Designing a minibinder against a Leptospirillum pyrophosphokinase

The binder covers a largely hydrophobic patch of strands and neighboring loops on its target, 2-amino-4-hydroxy-6-hydroxymethyldihydropteridine pyrophosphokinase from Leptospirillum. All structures and binding outcomes here are predicted, not measured.

Target sequence: MWFGVSLGGNLPGTPAAFSNVLRTVESDGCLTVLGVSDVYRTHPFGDASPPYWNQCFVGWTFLGGRAFFQKLECAERRFGRKGKGLLWPRRLDADLLFWHPGGGDLPERVVVPHPRLSLRPVLQLLLGEACRKGGVPFAFSGIPYPPGHPEGPPVPSGFLLFRRFSSACRKDSSA

Starting binder: MSKEEKEFLQSAKEDAKILTKKQQKKLLKRAEKVVKKNPGNSKDVKTMRRKLKIMKKVFKKANQ

The two are predicted to dock like this:
């Protein structure tokens, strides 16, 4: 089963939380990370707003959708929340973008492709990068063409690429 | 074959049409590593082993 995940947040600790999620997923005995985008900083509402951070990753698993989604939720709770209640800042949001070939046993509240995936070219761009790096067909996302493809959406303008990390999850040869 | 295993078989057949031989080999290597990390005889581990066998058979047939 193939998966794609969006990581996001708007706090100073957000990039570290992304690293913690990826480390947890890669160390999991049942999950395989195949591709990881760089971490991108965006200013969707101009320079006066806090920076937003985005990263996508894709992979493969033997798990059913419910078991996978439970692991994703657990990582989000572990690294994302700082306080209690709906008004507390989130260091991390972890969204399941796709589960391929779809259907299966995902919880009923989980919608794939994620409703915002088709609406947010930044997510499509980062997912496309992760898919390219991992050798994962972008079509598994449920979006037929990535940004920059002649039949696809245009590459987004007006977001700032603040910091790039090389494949941060690359292990040395001793692993 | 269970419903879950039938769904996995269909996924593996689609993978064999879309993935290159190199990509299939890389995926099998990672899948074998996952199975090795999960020893024992639980229902979930047995299902995982059957899924790996399905993958190997489908990819072997596709590359004949």
């Amino acid at each position: 089963m193939w998966f794609g995940v969006s990581l996001g947040g708007n706090l100073p600790g957000t990039p570290a939380a992304f690293s913690n999620v990826l480390r947890t997923v890669e160390s999991d005995g049942c999950l395989t990370v195949l591709g990881v985008s760089d971490v991108y900083r965006t200013h969707p509402f101009g320079d006066a707003s806090p920076p937003y951070w985005n990263q996508c990753f894709v992979g493969w698993t033997f798990l059913g959708g419910r078991a996978f989604f439970q692991k994703l939720e657990c990582a989000e709770r572990r690294f994302g929340r700082k306080g209690k209640g709906l008004l507390w800042p989130r260091r991390l949001d972890a969204d399941l973008l796709f589960w391929h070939p779809g259907g299966g046993d995902l919880p009923e509240r989980v919608v794939v492709p994620h409703p915002r995936l088709s609406l947010r070219p930044v997510l499509q761009l980062l997912l496309g990068e992760a898919c390219r790096k991992g050798g994962v067909p972008f079509a598994f996302s449920g979006i037929p063409y990535p940004p920059g493809h002649p039949e696809g959406p245009p590459v987004p303008s007006g977001f700032l690429l603040f910091r790039r990390f090389s494949s941060a999850c690359r292990k040395d040869s001793s692993a | 074959m269970s419903k879950e295993e039938k769904e996995f078989l269909q996924s593996a057949k689609e993978d064999a049409k879309i993935l290159t031989k190199k990509q299939q080999k890389k995926l099998l290597k990672r899948a074998e590593k996952v199975v090795k990390k999960n020893p024992g005889n639980s229902k979930d581990v047995k299902t995982m082993r059957r899924k790996l066998k399905i993958m190997k058979k489908v990819f072997k047939k596709a590359n004949q």

The binder has 64 residues and three helices. Each design is made from, and compared with, the best so far, called the template. Residues belong to the binder unless marked as the target's.

1. Problem: What do D15→W in helix 1 and K37→R in helix 2 do together? Solution: The pair is computed to be favorable and enters the template. D15 hydrogen-bonded to and packed against target W2, whereas the broad tryptophan ring spans target M1, W2 and W60. R37 grazes target G29, where lysine had no steady contact. Wider hydrophobic burial may explain the gain, but neither substitution is tested alone.

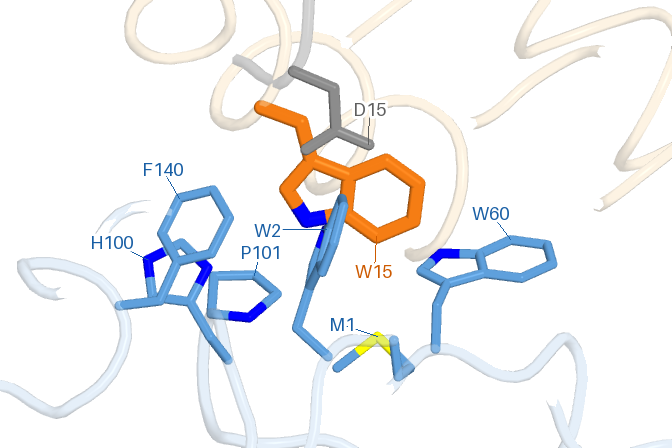
D15→W near target M1, W2 and W60, with the old side chain gray, the new one orange and target residues blue. Throughout, dashed lines are the polar contacts of just the one model drawn; some don't hold up in repeat predictions, and the text doesn't count them.

2. Problem: How does M48→A in helix 3 fare? Solution: It is predicted to weaken binding greatly, and the template stays. M48 lay against target F62, and with alanine no reliable binding arrangement emerges. A methyl group probably cannot reach the ring as methionine does.

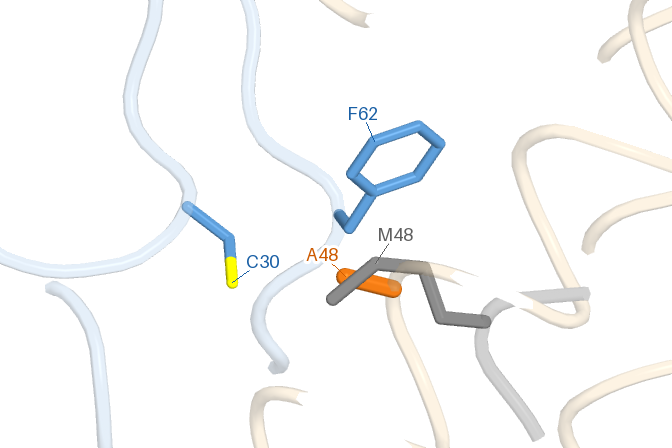
M48→A beside target C30 and F62.

3. Problem: What follows from A31→G in helix 2? Solution: This is a far poorer predicted binder and is dropped. A31 sat against target W60 and F62, while the variant cannot be placed with confidence. Glycine removes the methyl group and tends to loosen helices, and either effect could matter.

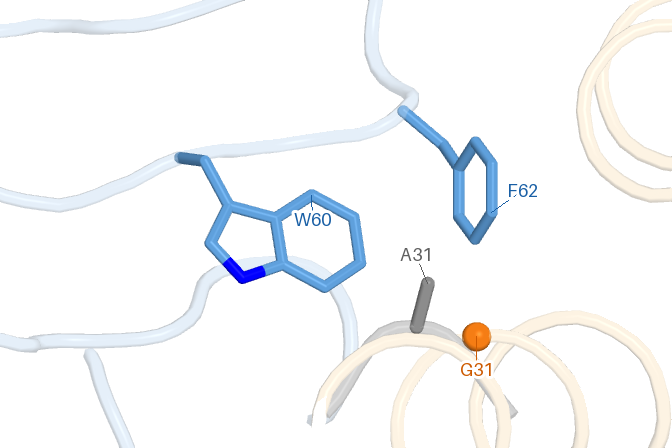
A31→G beside target W60 and F62.

4. Problem: What happens with L52→I in helix 3? Solution: The substitution is computed to be highly unfavorable, so leucine remains. L52 touched target F62, and its isomer yields no dependable complex. Isoleucine branches nearer the backbone, which suggests that shape matters here as well as hydrophobicity.

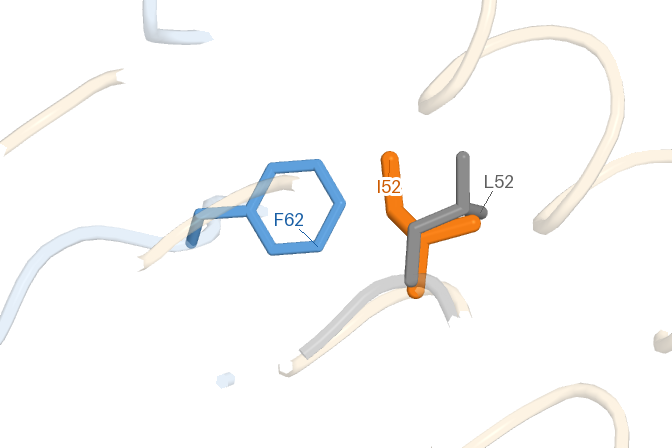
L52→I near target F62, with the variant overlaid on the template's pose.

5. Problem: How do I18→V in helix 1 and K51→I in helix 3 combine? Solution: They are predicted to weaken binding sharply and are discarded. I18 rested on target P137 and F140, while K51 lay along target F62 and hydrogen-bonded to its backbone. Valine is shorter, and isoleucine's side chain cannot form that bond. The variant's placement is uncertain, and either change could be responsible.

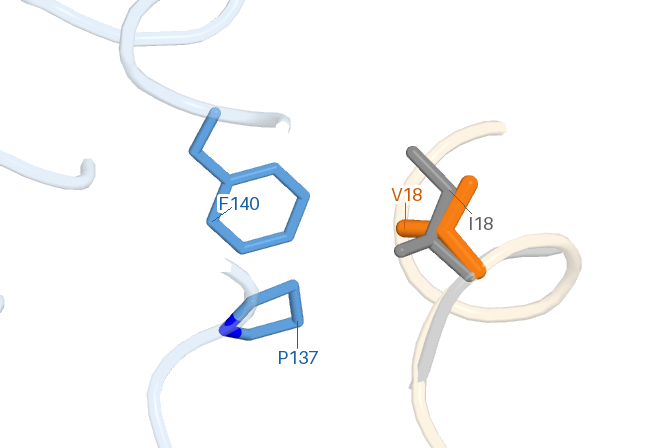
I18→V near target P137 and F140, with the variant overlaid on the template's pose.

6. Problem: What is the effect of E14→V in helix 1? Solution: The design is a better predicted binder and becomes the template. Both residues touch target P101, but valine plausibly suits that nonpolar ring better than a charged side chain does. W15 gains a hydrogen bond to target H100, and R37 gains bonds to the backbone of target G29 and L31, although I18 and L19 lose some packing.

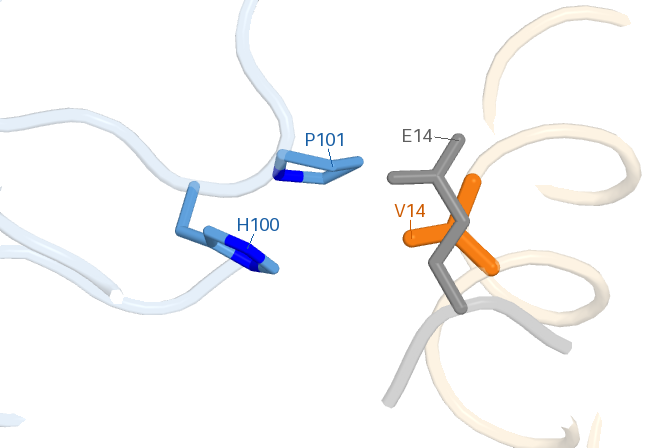
E14→V beside target H100 and P101.

7. Problem: How does the template respond to R30→I in helix 2? Solution: The substitution is predicted to strengthen binding and is kept. Arginine contacted only target L34, whereas isoleucine nestles against target T32, L34 and W60. A branched hydrocarbon seems to fill this mostly nonpolar spot better. K26 also gains a hydrogen bond to the backbone of target G134.

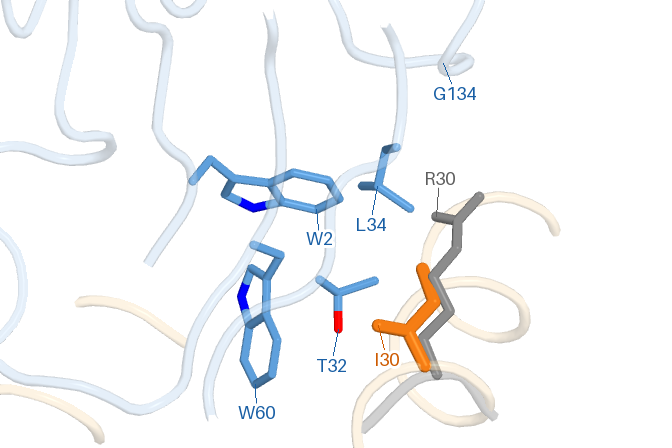
R30→I among target T32, L34 and W60.

8. Problem: What comes of S11→Y in helix 1 with I30→A in helix 2? Solution: The combination is computed to be unfavorable and is set aside. Tyrosine adds target M1 to serine's contact with target P101, but V14 loses target P101 and W15 loses target M1. Alanine only brushes target T32 and L34, and misses target W60. Crowding at 11, a gap at 30, or both may be the cause.

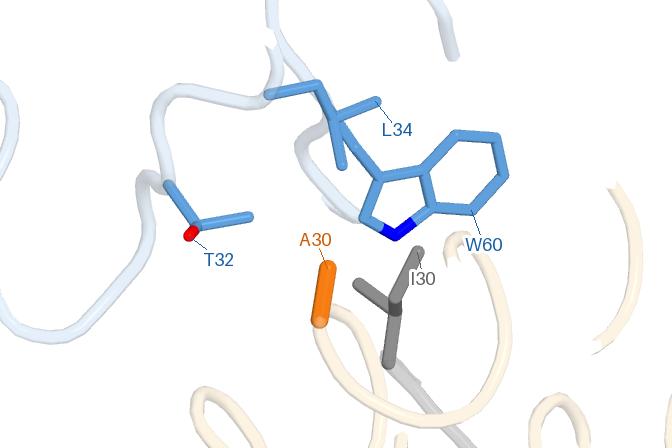
I30→A near target T32, L34 and W60.

9. Problem: What does I30→K do in helix 2? Solution: It gives a poorer predicted binder, so isoleucine stays. Like the earlier arginine, lysine retains only target L34, and the bond from K26 to target G134 disappears. Long, charged side chains apparently cover this spot less well.

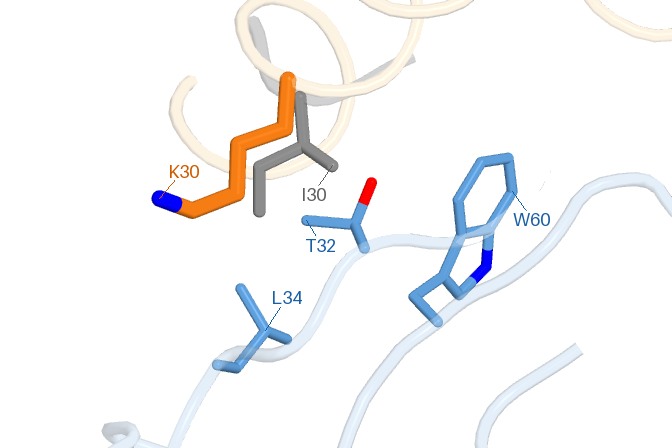
I30→K near target T32, L34 and W60.

10. Problem: How does I18→F in helix 1 compare? Solution: It is computed to be roughly neutral, and the template is unchanged. Phenylalanine meets target F140 as isoleucine did, while W15 loses its packing against target H100. The larger ring appears to fit without adding anything useful.

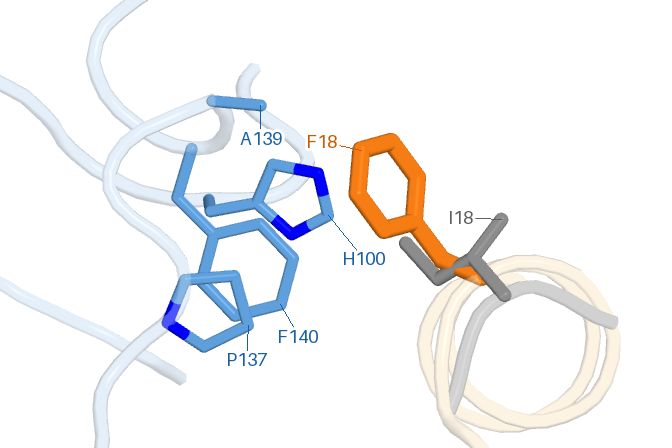
I18→F near target H100, P137 and F140.

11. Problem: What about Q23→E in helix 2? Solution: Predicted binding is about the same, so glutamine is retained. Both side chains merely skim target P137, which probably leaves the new charge exposed to water.

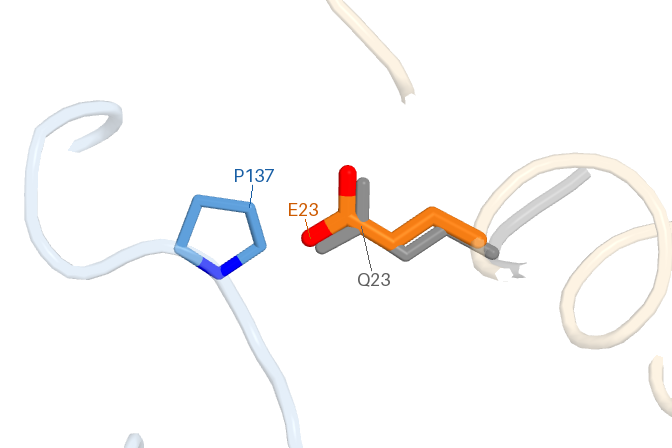
Q23→E near target P137.

12. Problem: Where does S11→I in helix 1 lead? Solution: It is predicted to weaken binding markedly and is not adopted. Isoleucine keeps serine's contact with target P101 and adds target M1. However, W15 loses both its hydrogen bond and its packing with target H100, and F8 leaves target W60. The extra bulk may disturb how helix 1 sits.

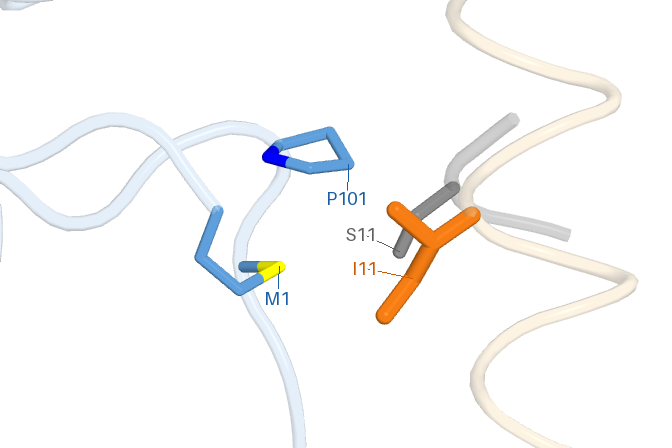
S11→I beside target M1 and P101.

13. Problem: What results from V14→E with W15→L, both in helix 1? Solution: This is a much poorer predicted binder and is left behind. Glutamate trades target P101 for target F140 and hydrogen bonds to target W2 and H100. Leucine contacts target W2 and W60 but gives up tryptophan's hold on target M1, H100 and P101. The binder shifts, bringing E4 near the like-charged target D105. Design 6 already favors valine at 14, so leucine's share is unclear.

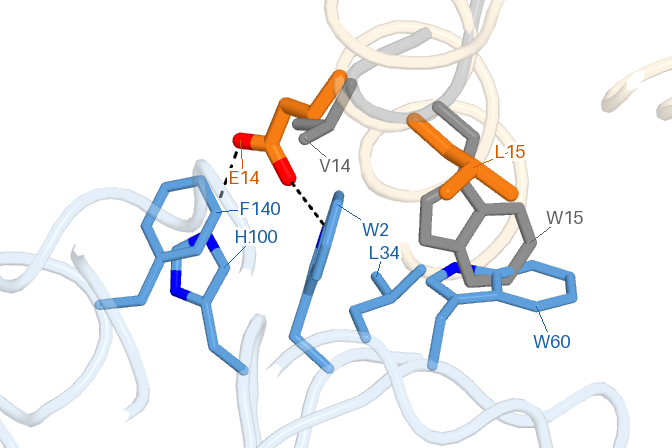
V14→E and W15→L near target W2, W60 and H100, with the template overlaid on the new pose.

14. Problem: How does S11→W in helix 1 turn out? Solution: It is computed to be strongly unfavorable, and serine stays. Tryptophan reaches target M1 as well as P101, but W15 again parts from target H100, and R37 loses its bond to target G29. All three larger residues tried at 11 come with lost W15 contacts, suggesting that space here is limited.

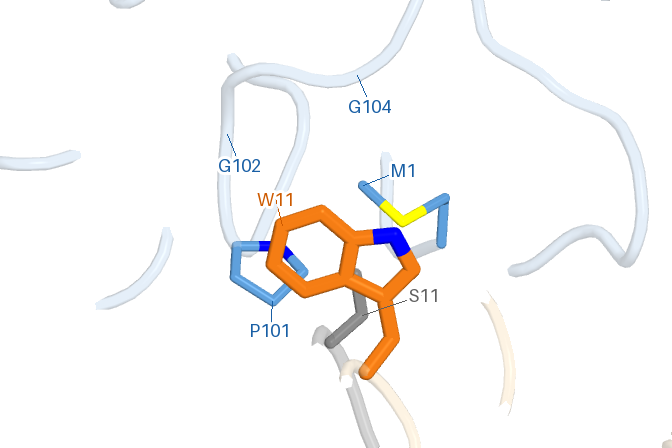
S11→W beside target M1, P101 and G102.

15. Problem: What do W15→V in helix 1 and V35→I in helix 2 produce? Solution: The pair is predicted to weaken binding substantially and is not carried forward. The binder sits differently, with V15 on target W2 and W60 but away from target M1, H100 and P101. I35 lacks the steady contact that V35 made with target F62. Both ends of the interface change, so the causes cannot be separated.

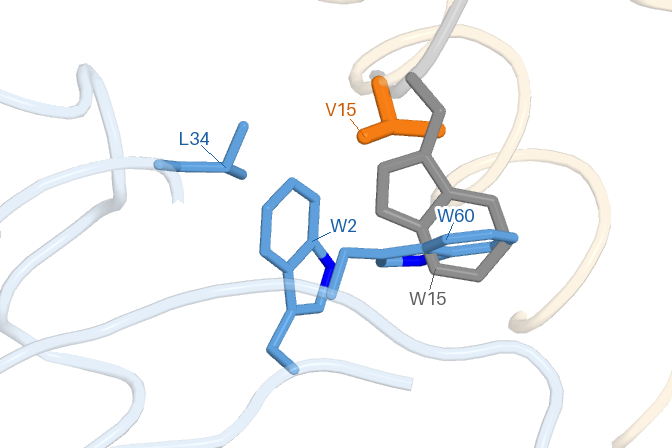
W15→V near target W2, L34 and W60, with the template overlaid on the new pose.

16. Problem: What is the consequence of K51→E in helix 3? Solution: The design is a far poorer predicted binder, and lysine remains. No trustworthy arrangement is found. Lysine can lie along target F62 and donate a hydrogen bond to its backbone carbonyl, which the shorter, negative glutamate cannot. Losing that bond may also contribute in design 5.

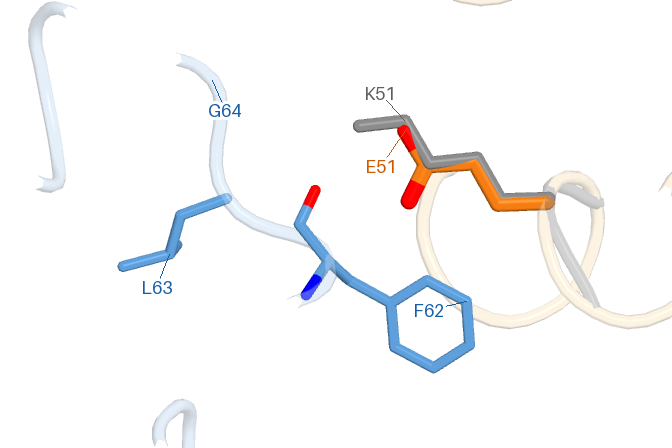
K51→E near target F62, L63 and G64, with the variant overlaid on the template's pose.

The best overall is design 7, which carries E14→V, D15→W, R30→I and K37→R. It is a far better predicted binder than the start, with a confidently modelled interface.

Final binder: MSKEEKEFLQSAKVWAKILTKKQQKKLLKIAEKVVKRNPGNSKDVKTMRRKLKIMKKVFKKANQ

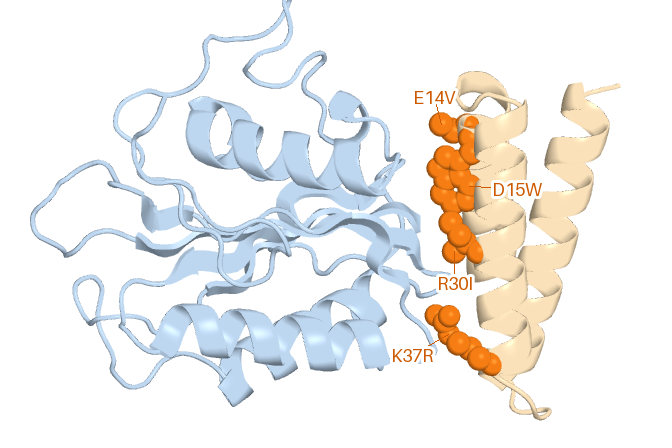
The final complex, with the target pale blue, the binder pale orange and side chains that differ from the start as orange spheres.

The predictions favor a close hydrophobic fit around target F62, supplied by A31, M48 and L52 alongside F8, V34 and V35, with K51 bonding to the target backbone. Near target W2, H100 and P101, they favor nonpolar valine at 14, a small residue at 11 and probably tryptophan at 15. Isoleucine at 30 suits target T32, L34 and W60, while R37 offers hydrogen bonds to the target loop at G29 and L31. Position 18 tolerates phenylalanine, and 23 tolerates glutamate. The predictions argue against trimming or reshaping side chains around target F62, bulk at 11, glutamate at 14 or 51, and positive charge at 30.